Substitutions in a minibinder against Vitreoscilla azurin

Target, Vitreoscilla azurin: MASSPEAASTPTSHTSQNDCEIALNGTDAMQFSLKQIEIPAHCTQATIHLSHTGKLPKTAMGHNVVITSQAHLRGVLSDGLQAGKEHEFVKPNDERVLAHSKLLGGGESDSITFDTALLKTEPYVFVCSFPGHSGPMRGTIVIQ

Starting binder: QSEGMRRLRALASMSEEEFVEFMYELVMLARIEKQGLPSLAEAALSPEEEEEYRKPFQLYHRDLAQEYRELEEEARQ

Predicted structure:
């Protein structure tokens, strides 16, 4: 019973009603559109909408978004490279990975949804695991 | 060495010009598959497209080479 007595969704001065959803772009210049993803503290789940805004194909400039802790980032990337393109550069069933998108080519998009509880326990990051991209395509995730 | 490390080494060992040309070929092959084009000649990049892609591919080669060196150093411990 959550007959939301106060009219569940209250209007705000800014009308972004889906503040637990984050838009993220990856480009042909090998950049994410954000260096930090900020998730409001009220969100128990967050969704990242990844779009590849470039023109290059997946095989040449593929982008995904992989969510993992800073402590595990190196191992996740190394094992993803070893897993290869057949697994879109993410080790199958990698328990260190909170969520990951498909590998995208230009014009494609994908969304991932994950629980936010672990983000409060240690530093988390988002990264593209396509070979050569993890240096320029990474950022931090914070709860605010 | 894993297959991923062998691939990184091969790509990192190319000259920048060889790498850019290799990447142009990948774009053309992907066009054939995605758009159903009948030949490489019809999938060829225009001079304008080549110029547009050159800088990103050069940066990609540089970052691949750096990634390979970092992984190789870690393997030595």
């Amino acid at each position: 019973m959550a007959s939301s007595p106060e009219a569940a969704s209250t209007p705000t001065s800014h009308t972004s009603q889906n503040d637990c959803e984050i838009a993220l772009n990856g480009t042909d210049a090998m950049q994410f559109s954000l260096k930090q993803i900020e998730i409001p503290a009220h969100c128990t789940q967050a969704t990242i909408h990844l779009s590849h805004t470039g023109k290059l194909p997946k095989t040449a400039m593929g982008h995904n978004v992989v969510i993992t802790s800073q402590a595990h980032l190196r191992g996740v990337l190394s094992d993803g490279l070893q897993a290869g393109k057949e697994h879109e550069f993410v080790k199958p069933n990698d328990e260190r990975v909170l969520a990951h998108s498909k590998l995208l080519g230009g014009g494609e998009s994908d969304s991932i949804t994950f629980d936010t509880a672990l983000l409060k326990t240690e530093p988390y990051v988002f990264v593209c695991s396509f070979p050569g991209h993890s240096g320029p395509m990474r950022g931090t995730i914070v709860i605010q | 060495q894993s297959e991923g490390m062998r691939r990184l080494r091969a790509l990192a060992s190319m000259s920048e010009e060889e790498f850019v040309e290799f990447m142009y070929e990948l774009v053309m092959l992907a066009r054939i598959e995605k758009q159903g084009l009948p030949s490489l000649a019809e999938a060829a990049l225009s001079p304008e497209e080549e110029e547009e892609y050159r800088k990103p591919f050069q940066l990609y080669h540089r970052d691949l080479a750096q990634e390979y060196r970092e992984l190789e150093e870690e393997a030595r411990q």

Every structure and binding outcome below was computed, and none was measured.

1. Once Asp63→Trp was introduced, the design became a much tighter predicted binder and the new incumbent. In helix 3, Asp63 had rested against target Met30 and Pro136. Trp kept both and added Gly135, while binder Leu59 reached target Met30 and binder Tyr60 stopped packing against target Pro131. The broad indole probably suited these largely nonpolar loops better than a carboxylate.

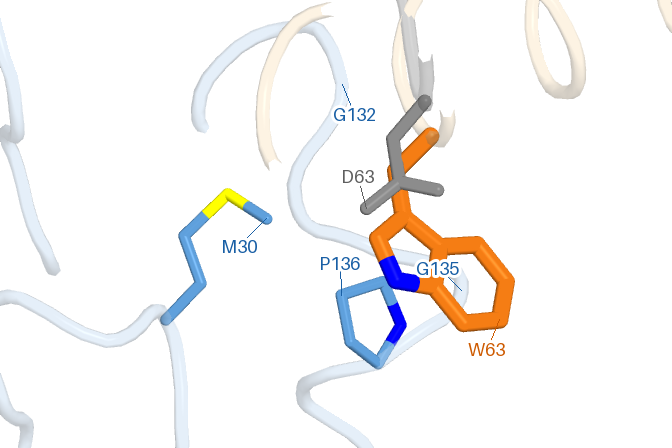
Asp63→Trp beside target Met30, Gly135 and Pro136, with the old side chain gray, the new one orange and target residues blue. Only one of the repeated predictions is pictured each time, with dashes for its possible hydrogen bonds; only those that persist from model to model count as bonds in the text.

2. The Val27→Ala, Tyr60→Arg, Glu67→Gln and Glu74→Ile candidate was dropped, with far worse predicted binding. In the incumbent, Val27 met target Pro57, Tyr60 and Glu67 hydrogen-bonded to the target backbone at Pro131 and Gly132, and Glu74 formed a salt bridge with target Arg74. The candidate could not be placed reliably, and no single substitution could be blamed.

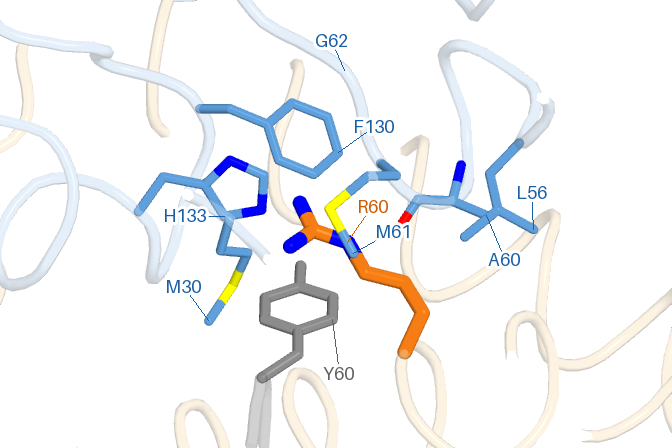
Tyr60→Arg laid onto the earlier pose, near target Met30, Phe130 and His133.

3. The sequence containing Leu71→Ala was predicted to bind far more loosely. Leu71, in helix 3, had only grazed target Leu81, yet shortening it left no dependable binding arrangement. So light a contact did not explain the loss.

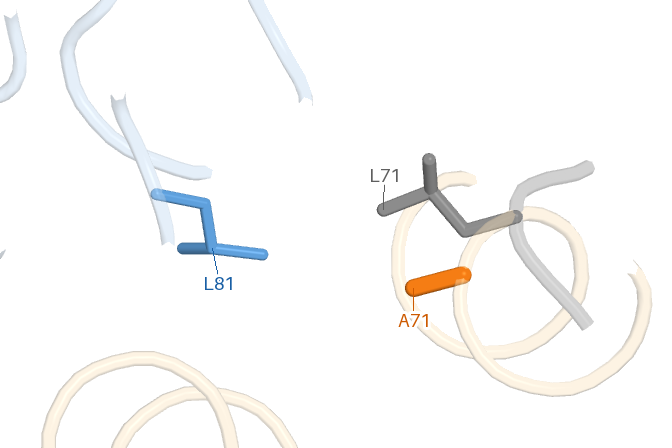
Leu71→Ala beside target Leu81.

4. With Leu8→Arg in place, modelled binding was much weaker than for the incumbent. Leu8, in helix 1, had brushed target Leu81 and Pro131, and the candidate had no well-defined position on the target. A charge may have been poorly tolerated beside these nonpolar residues.

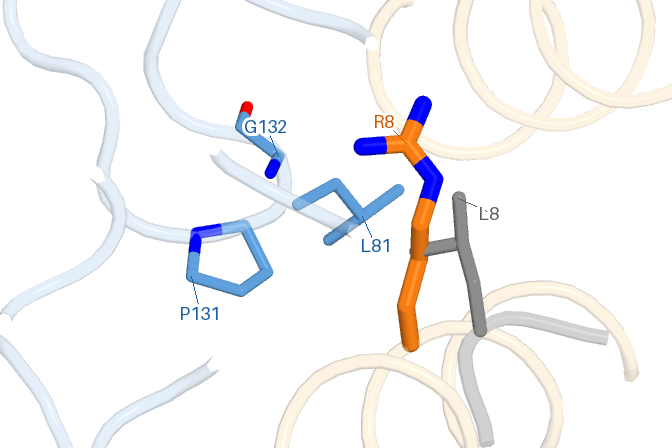
Leu8→Arg near target Leu81, Pro131 and Gly132.

5. Predicted binding under Ser2→Asn, Glu3→Ala and Leu59→Gln was greatly improved, and all three were carried forward. Asn2, in the N-terminal loop, stayed against target Gln82. Glu3 had lacked a steady partner, whereas Ala3 hydrogen-bonded through its backbone to that same glutamine. Gln59 touched target Met30 more lightly than Leu had. Better seating of the start of helix 1 was plausible, though no substitution was isolated.

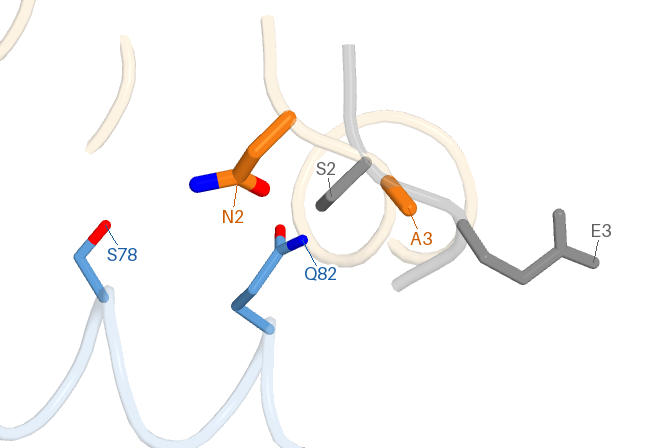
Ser2→Asn and Glu3→Ala near target Ser78 and Gln82.

6. Once Arg7→Tyr was introduced, the design became a much weaker predicted binder. Arg7, in helix 1, had hydrogen-bonded to the backbone of target Leu81. Tyr lay against target Pro131 instead, and binder Phe57 lost contact with target Ala60. In this background, the new ring contact apparently did not repay those losses.

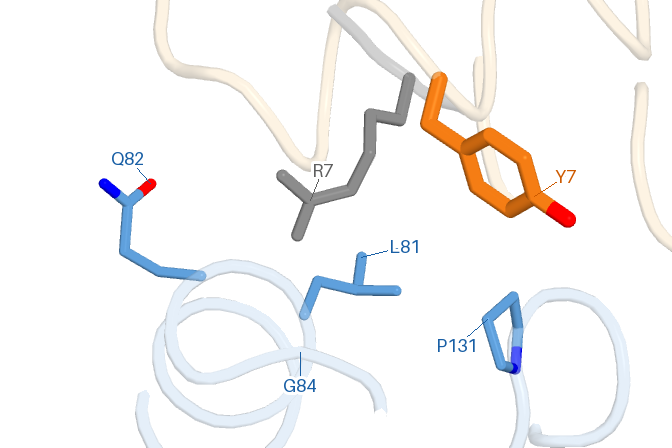
Arg7→Tyr near target Leu81, Gln82 and Pro131.

7. The Tyr60→Trp, Leu71→Ile and Glu74→Ser candidate was set aside, its computed binding far worse. No trustworthy complex emerged. Trp may have crowded the space Tyr60 filled between target Met30 and His133, Ile brought a less helix-friendly shape, and Ser could not keep the salt bridge to target Arg74. These effects were not separable.

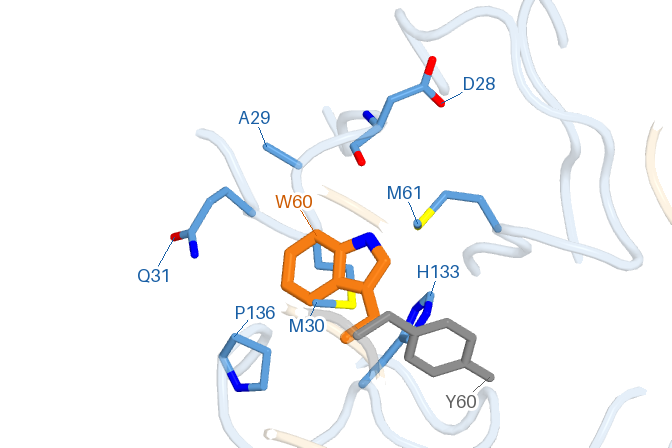
Tyr60→Trp laid onto the earlier pose, near target Met30, Met61 and His133.

8. The sequence containing Asn2→Ser, Ala3→Glu and Tyr53→Phe was expected to bind far more loosely. It undid two substitutions facing target Gln82 and removed the hydroxyl from a helix 3 ring lying on target Leu56. Its placement was uncertain. The result was consistent with a role for the N-terminus, but Phe53 could also have been responsible.

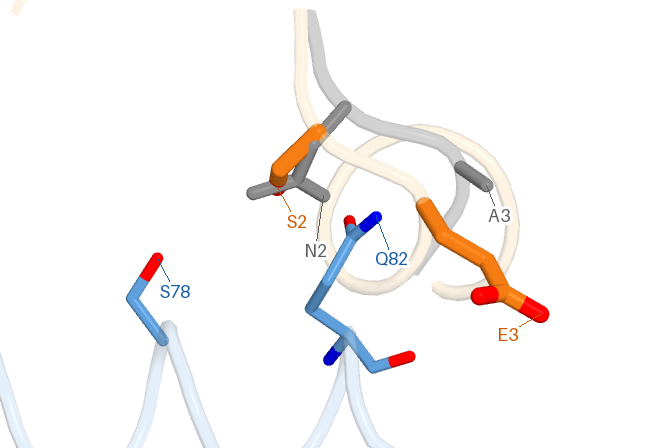
Asn2→Ser and Ala3→Glu laid onto the earlier pose, near target Ser78 and Gln82.

9. With Leu71→Ala in place on the current incumbent, predicted binding was much weaker. Leu71 had lightly touched target Arg74 and Leu81, and Ala held neither. Binder Ala3 and Glu67 also lost hydrogen bonds, to target Gln82 and the target Ser134 backbone respectively, and binder Phe57 left target Ala60. These scattered losses suggested that Leu71 helped position the whole binder.

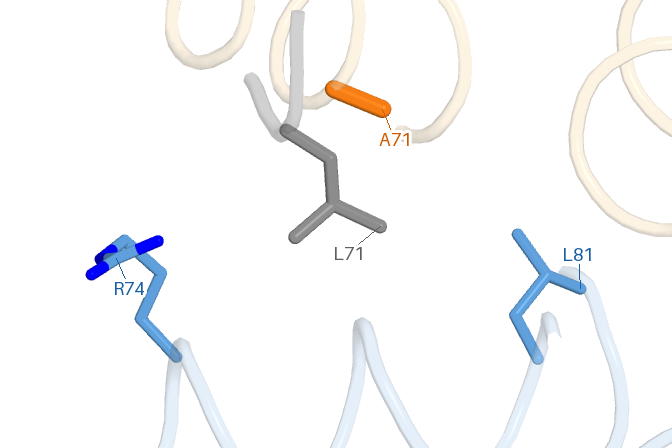
Leu71→Ala near target Arg74 and Leu81.

10. Computed binding under Arg7→Tyr, Glu51→Arg, Leu64→Val and Glu74→Asp was improved, making this candidate the incumbent. Tyr7 again exchanged the bond to target Leu81 for contact with Pro131. Position 51 still had no steady partner, Val64 only skimmed target Gly132, and Asp74 touched target Arg74 without the salt bridge. Meanwhile, binder Glu70 formed a salt bridge with target Arg138, and binder Leu71 settled against target Arg74 and Leu77. Since Tyr7 alone had been harmful, its companions apparently offset or altered its effect.

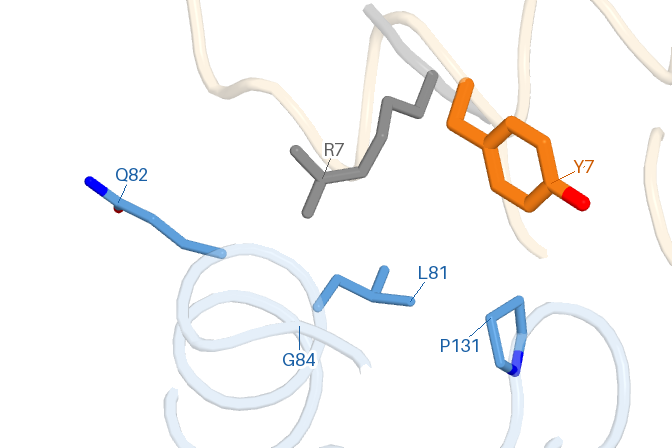
Arg7→Tyr with target Leu81, Gln82, Gly84 and Pro131.

11. Once Glu67→Asp was introduced, the design became a much weaker binder in the prediction. Glu67, in helix 3, had hydrogen-bonded to the backbones of target Gly132 and Ser134 and to the Ser134 side chain. Asp merely touched Gly132. Binder Asp74 gained a salt bridge to target Arg74, but binder Asn2, Glu70 and Leu71 lost contacts with target Gln82, Arg138 and Arg74, respectively. In this background, the shorter acid probably reached the loop poorly.

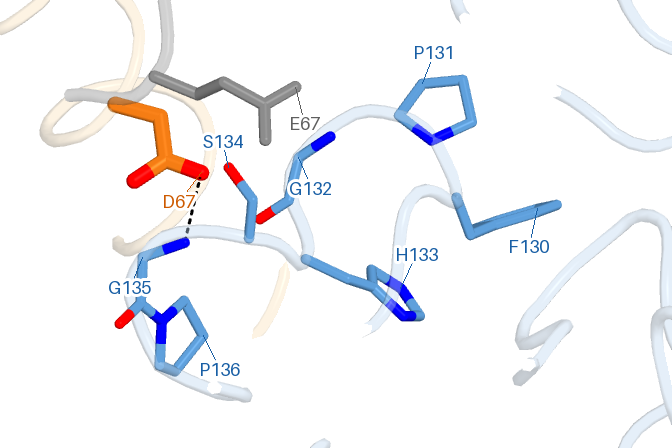
Glu67→Asp beside the target loop from Phe130 to Pro136.

12. The Asn2→Ser, Tyr53→Phe, Tyr60→Leu and Trp63→Ala candidate was discarded, with far worse modelled binding. It gave no reliable complex. Asn2 had hydrogen-bonded to target Ser78, Tyr53 had met target Leu56, and both Tyr60 and Trp63 had covered target Met30. Uncovering that methionine and nearby target Pro136 was one possible cause among several.

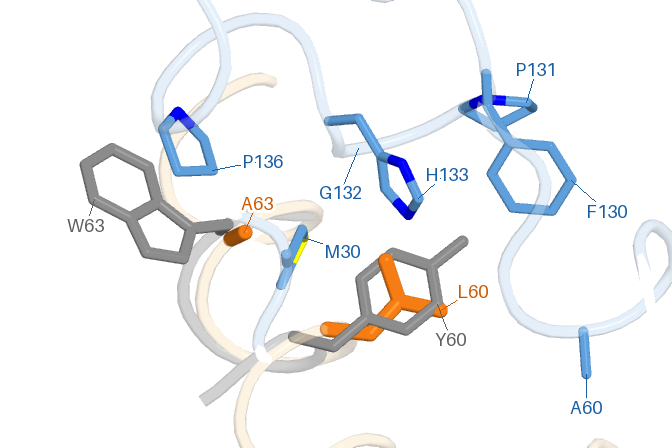
Tyr60→Leu and Trp63→Ala near target Met30, His133 and Pro136.

13. The sequence containing Val27→Ala, Tyr60→Phe and Glu67→Arg was computed to bind far more loosely. Its position on the target was unresolved. Ala trimmed a helix 2 side chain facing target Pro57, Phe lacked the hydroxyl that presumably bonded to the target Pro131 backbone, and Arg reversed the charge facing target Gly132 and Ser134. Any of these could have contributed.

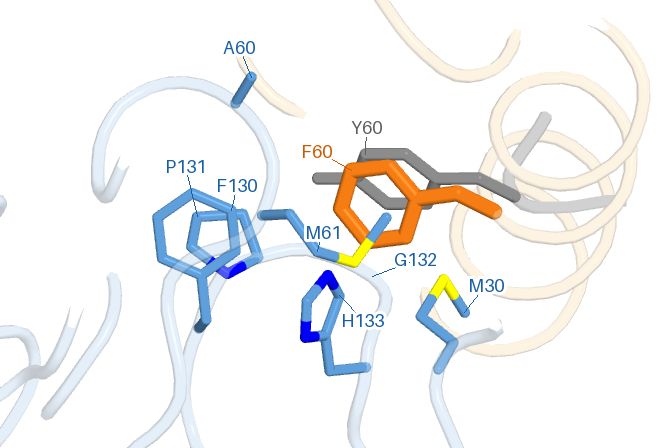
Tyr60→Phe laid onto the earlier pose, near target Met30, Pro131 and His133.

14. With Phe57→Leu, Glu67→Asp and Leu71→Phe in place, predicted binding was weaker than for the incumbent. Leu57 scarcely reached target Leu56 and Met61, where Phe had packed. Asp67 kept hydrogen bonds to target Gly132 and the Ser134 side chain but lost the Ser134 backbone. Phe71 left target Arg74, kept Leu77 and added Ser78 and Leu81. Binder Tyr60 gained target Met61, and the Glu70 salt bridge gave way to one from binder Asp74. The gains apparently did not cover the losses.

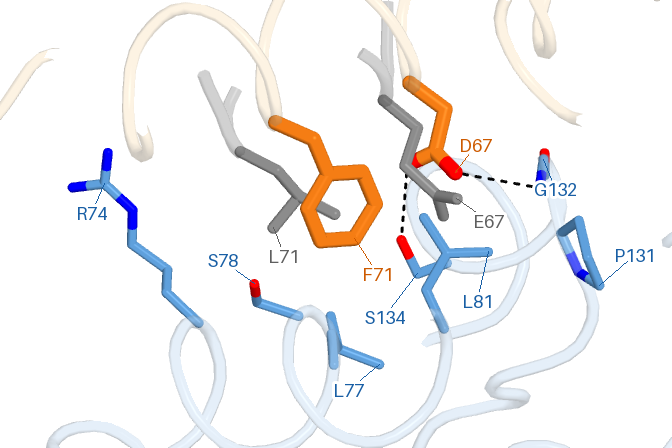
Glu67→Asp and Leu71→Phe near target Leu77, Leu81, Gly132 and Ser134.

15. Modelled binding under Tyr60→Gln was improved, and this candidate became the incumbent. Gln60 stayed against target Met30 and His133, giving up contact with Gly132 and the bond to Pro131 for hydrogen bonds to target His133 and the target Ala60 backbone. Binder Val64 closed onto target Gly132, although binder Glu70 lost its salt bridge. An amide can both donate and accept hydrogen bonds, which probably helped it bridge two target loops.

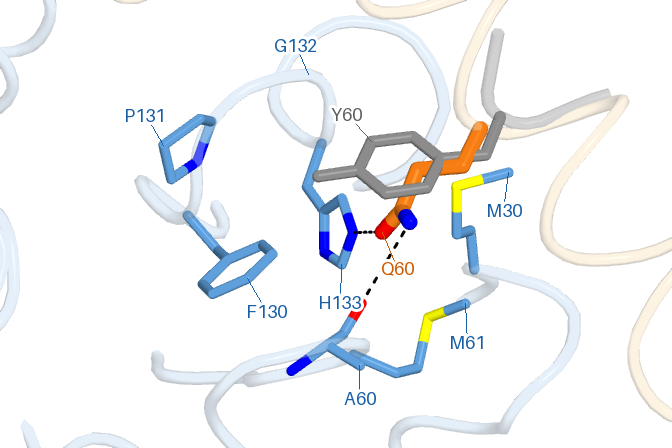
Tyr60→Gln near target Met30, Ala60, Pro131 and His133.

16. Once Glu67→Asp was introduced alongside Gln60, the design was predicted to be neither appreciably tighter nor weaker, so the incumbent stayed. Asp67 kept the target Gly132 backbone bond, lost those to Ser134 and touched Leu81. Binder Pro56, Trp63 and Val64 gained target Ala29, Gly132 and Pro131, respectively, while binder Ala3 and Gly4 released target Gln82 and binder Tyr7 left target Pro131. Gains along helix 3 may have balanced losses along helix 1.

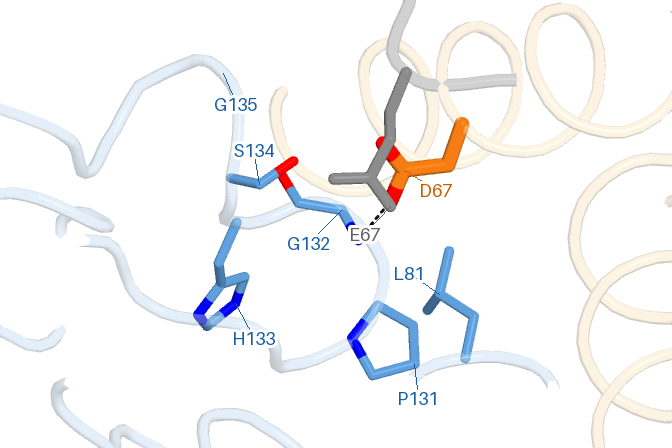
Glu67→Asp near target Leu81, Gly132 and Ser134.

Candidate 15 was best overall, with far better predicted binding than the start. It carried Ser2→Asn, Glu3→Ala, Arg7→Tyr, Glu51→Arg, Leu59→Gln, Tyr60→Gln, Asp63→Trp, Leu64→Val and Glu74→Asp.

Final binder: QNAGMRYLRALASMSEEEFVEFMYELVMLARIEKQGLPSLAEAALSPEEEREYRKPFQQQHRWVAQEYRELEEDARQ

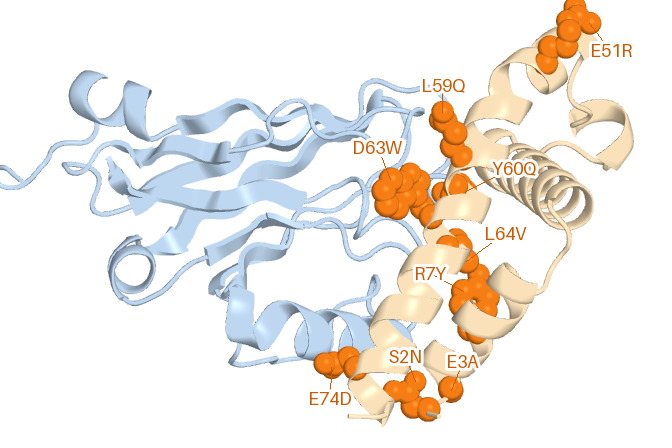
The final complex, with the target pale blue, the binder pale orange and side chains that differ from the start as orange spheres.

The predictions favored a binder whose helix 3 covered the target's nonpolar loops and satisfied their polar groups. That meant a large aromatic at 63 over target Gly135 and Pro136, an amide at 60 linking target Ala60 and His133, and an acid at 67, most dependably Glu, facing target Gly132 and Ser134. Leucines at 8 and 71 mattered more than their light contacts implied. Less directly supported were aromatics at 53 and 57 on target Leu56, Val27 on target Pro57, and Asn2 and Ala3 beside target Gln82.

The predictions disfavored Arg at 8 and Ala at 71. Arg, Trp, Leu and Phe at 60 appeared only in losing combinations, so their own effects remained unknown. Tyr7 and Asp67 each fared differently in different backgrounds and were not safe to transfer alone.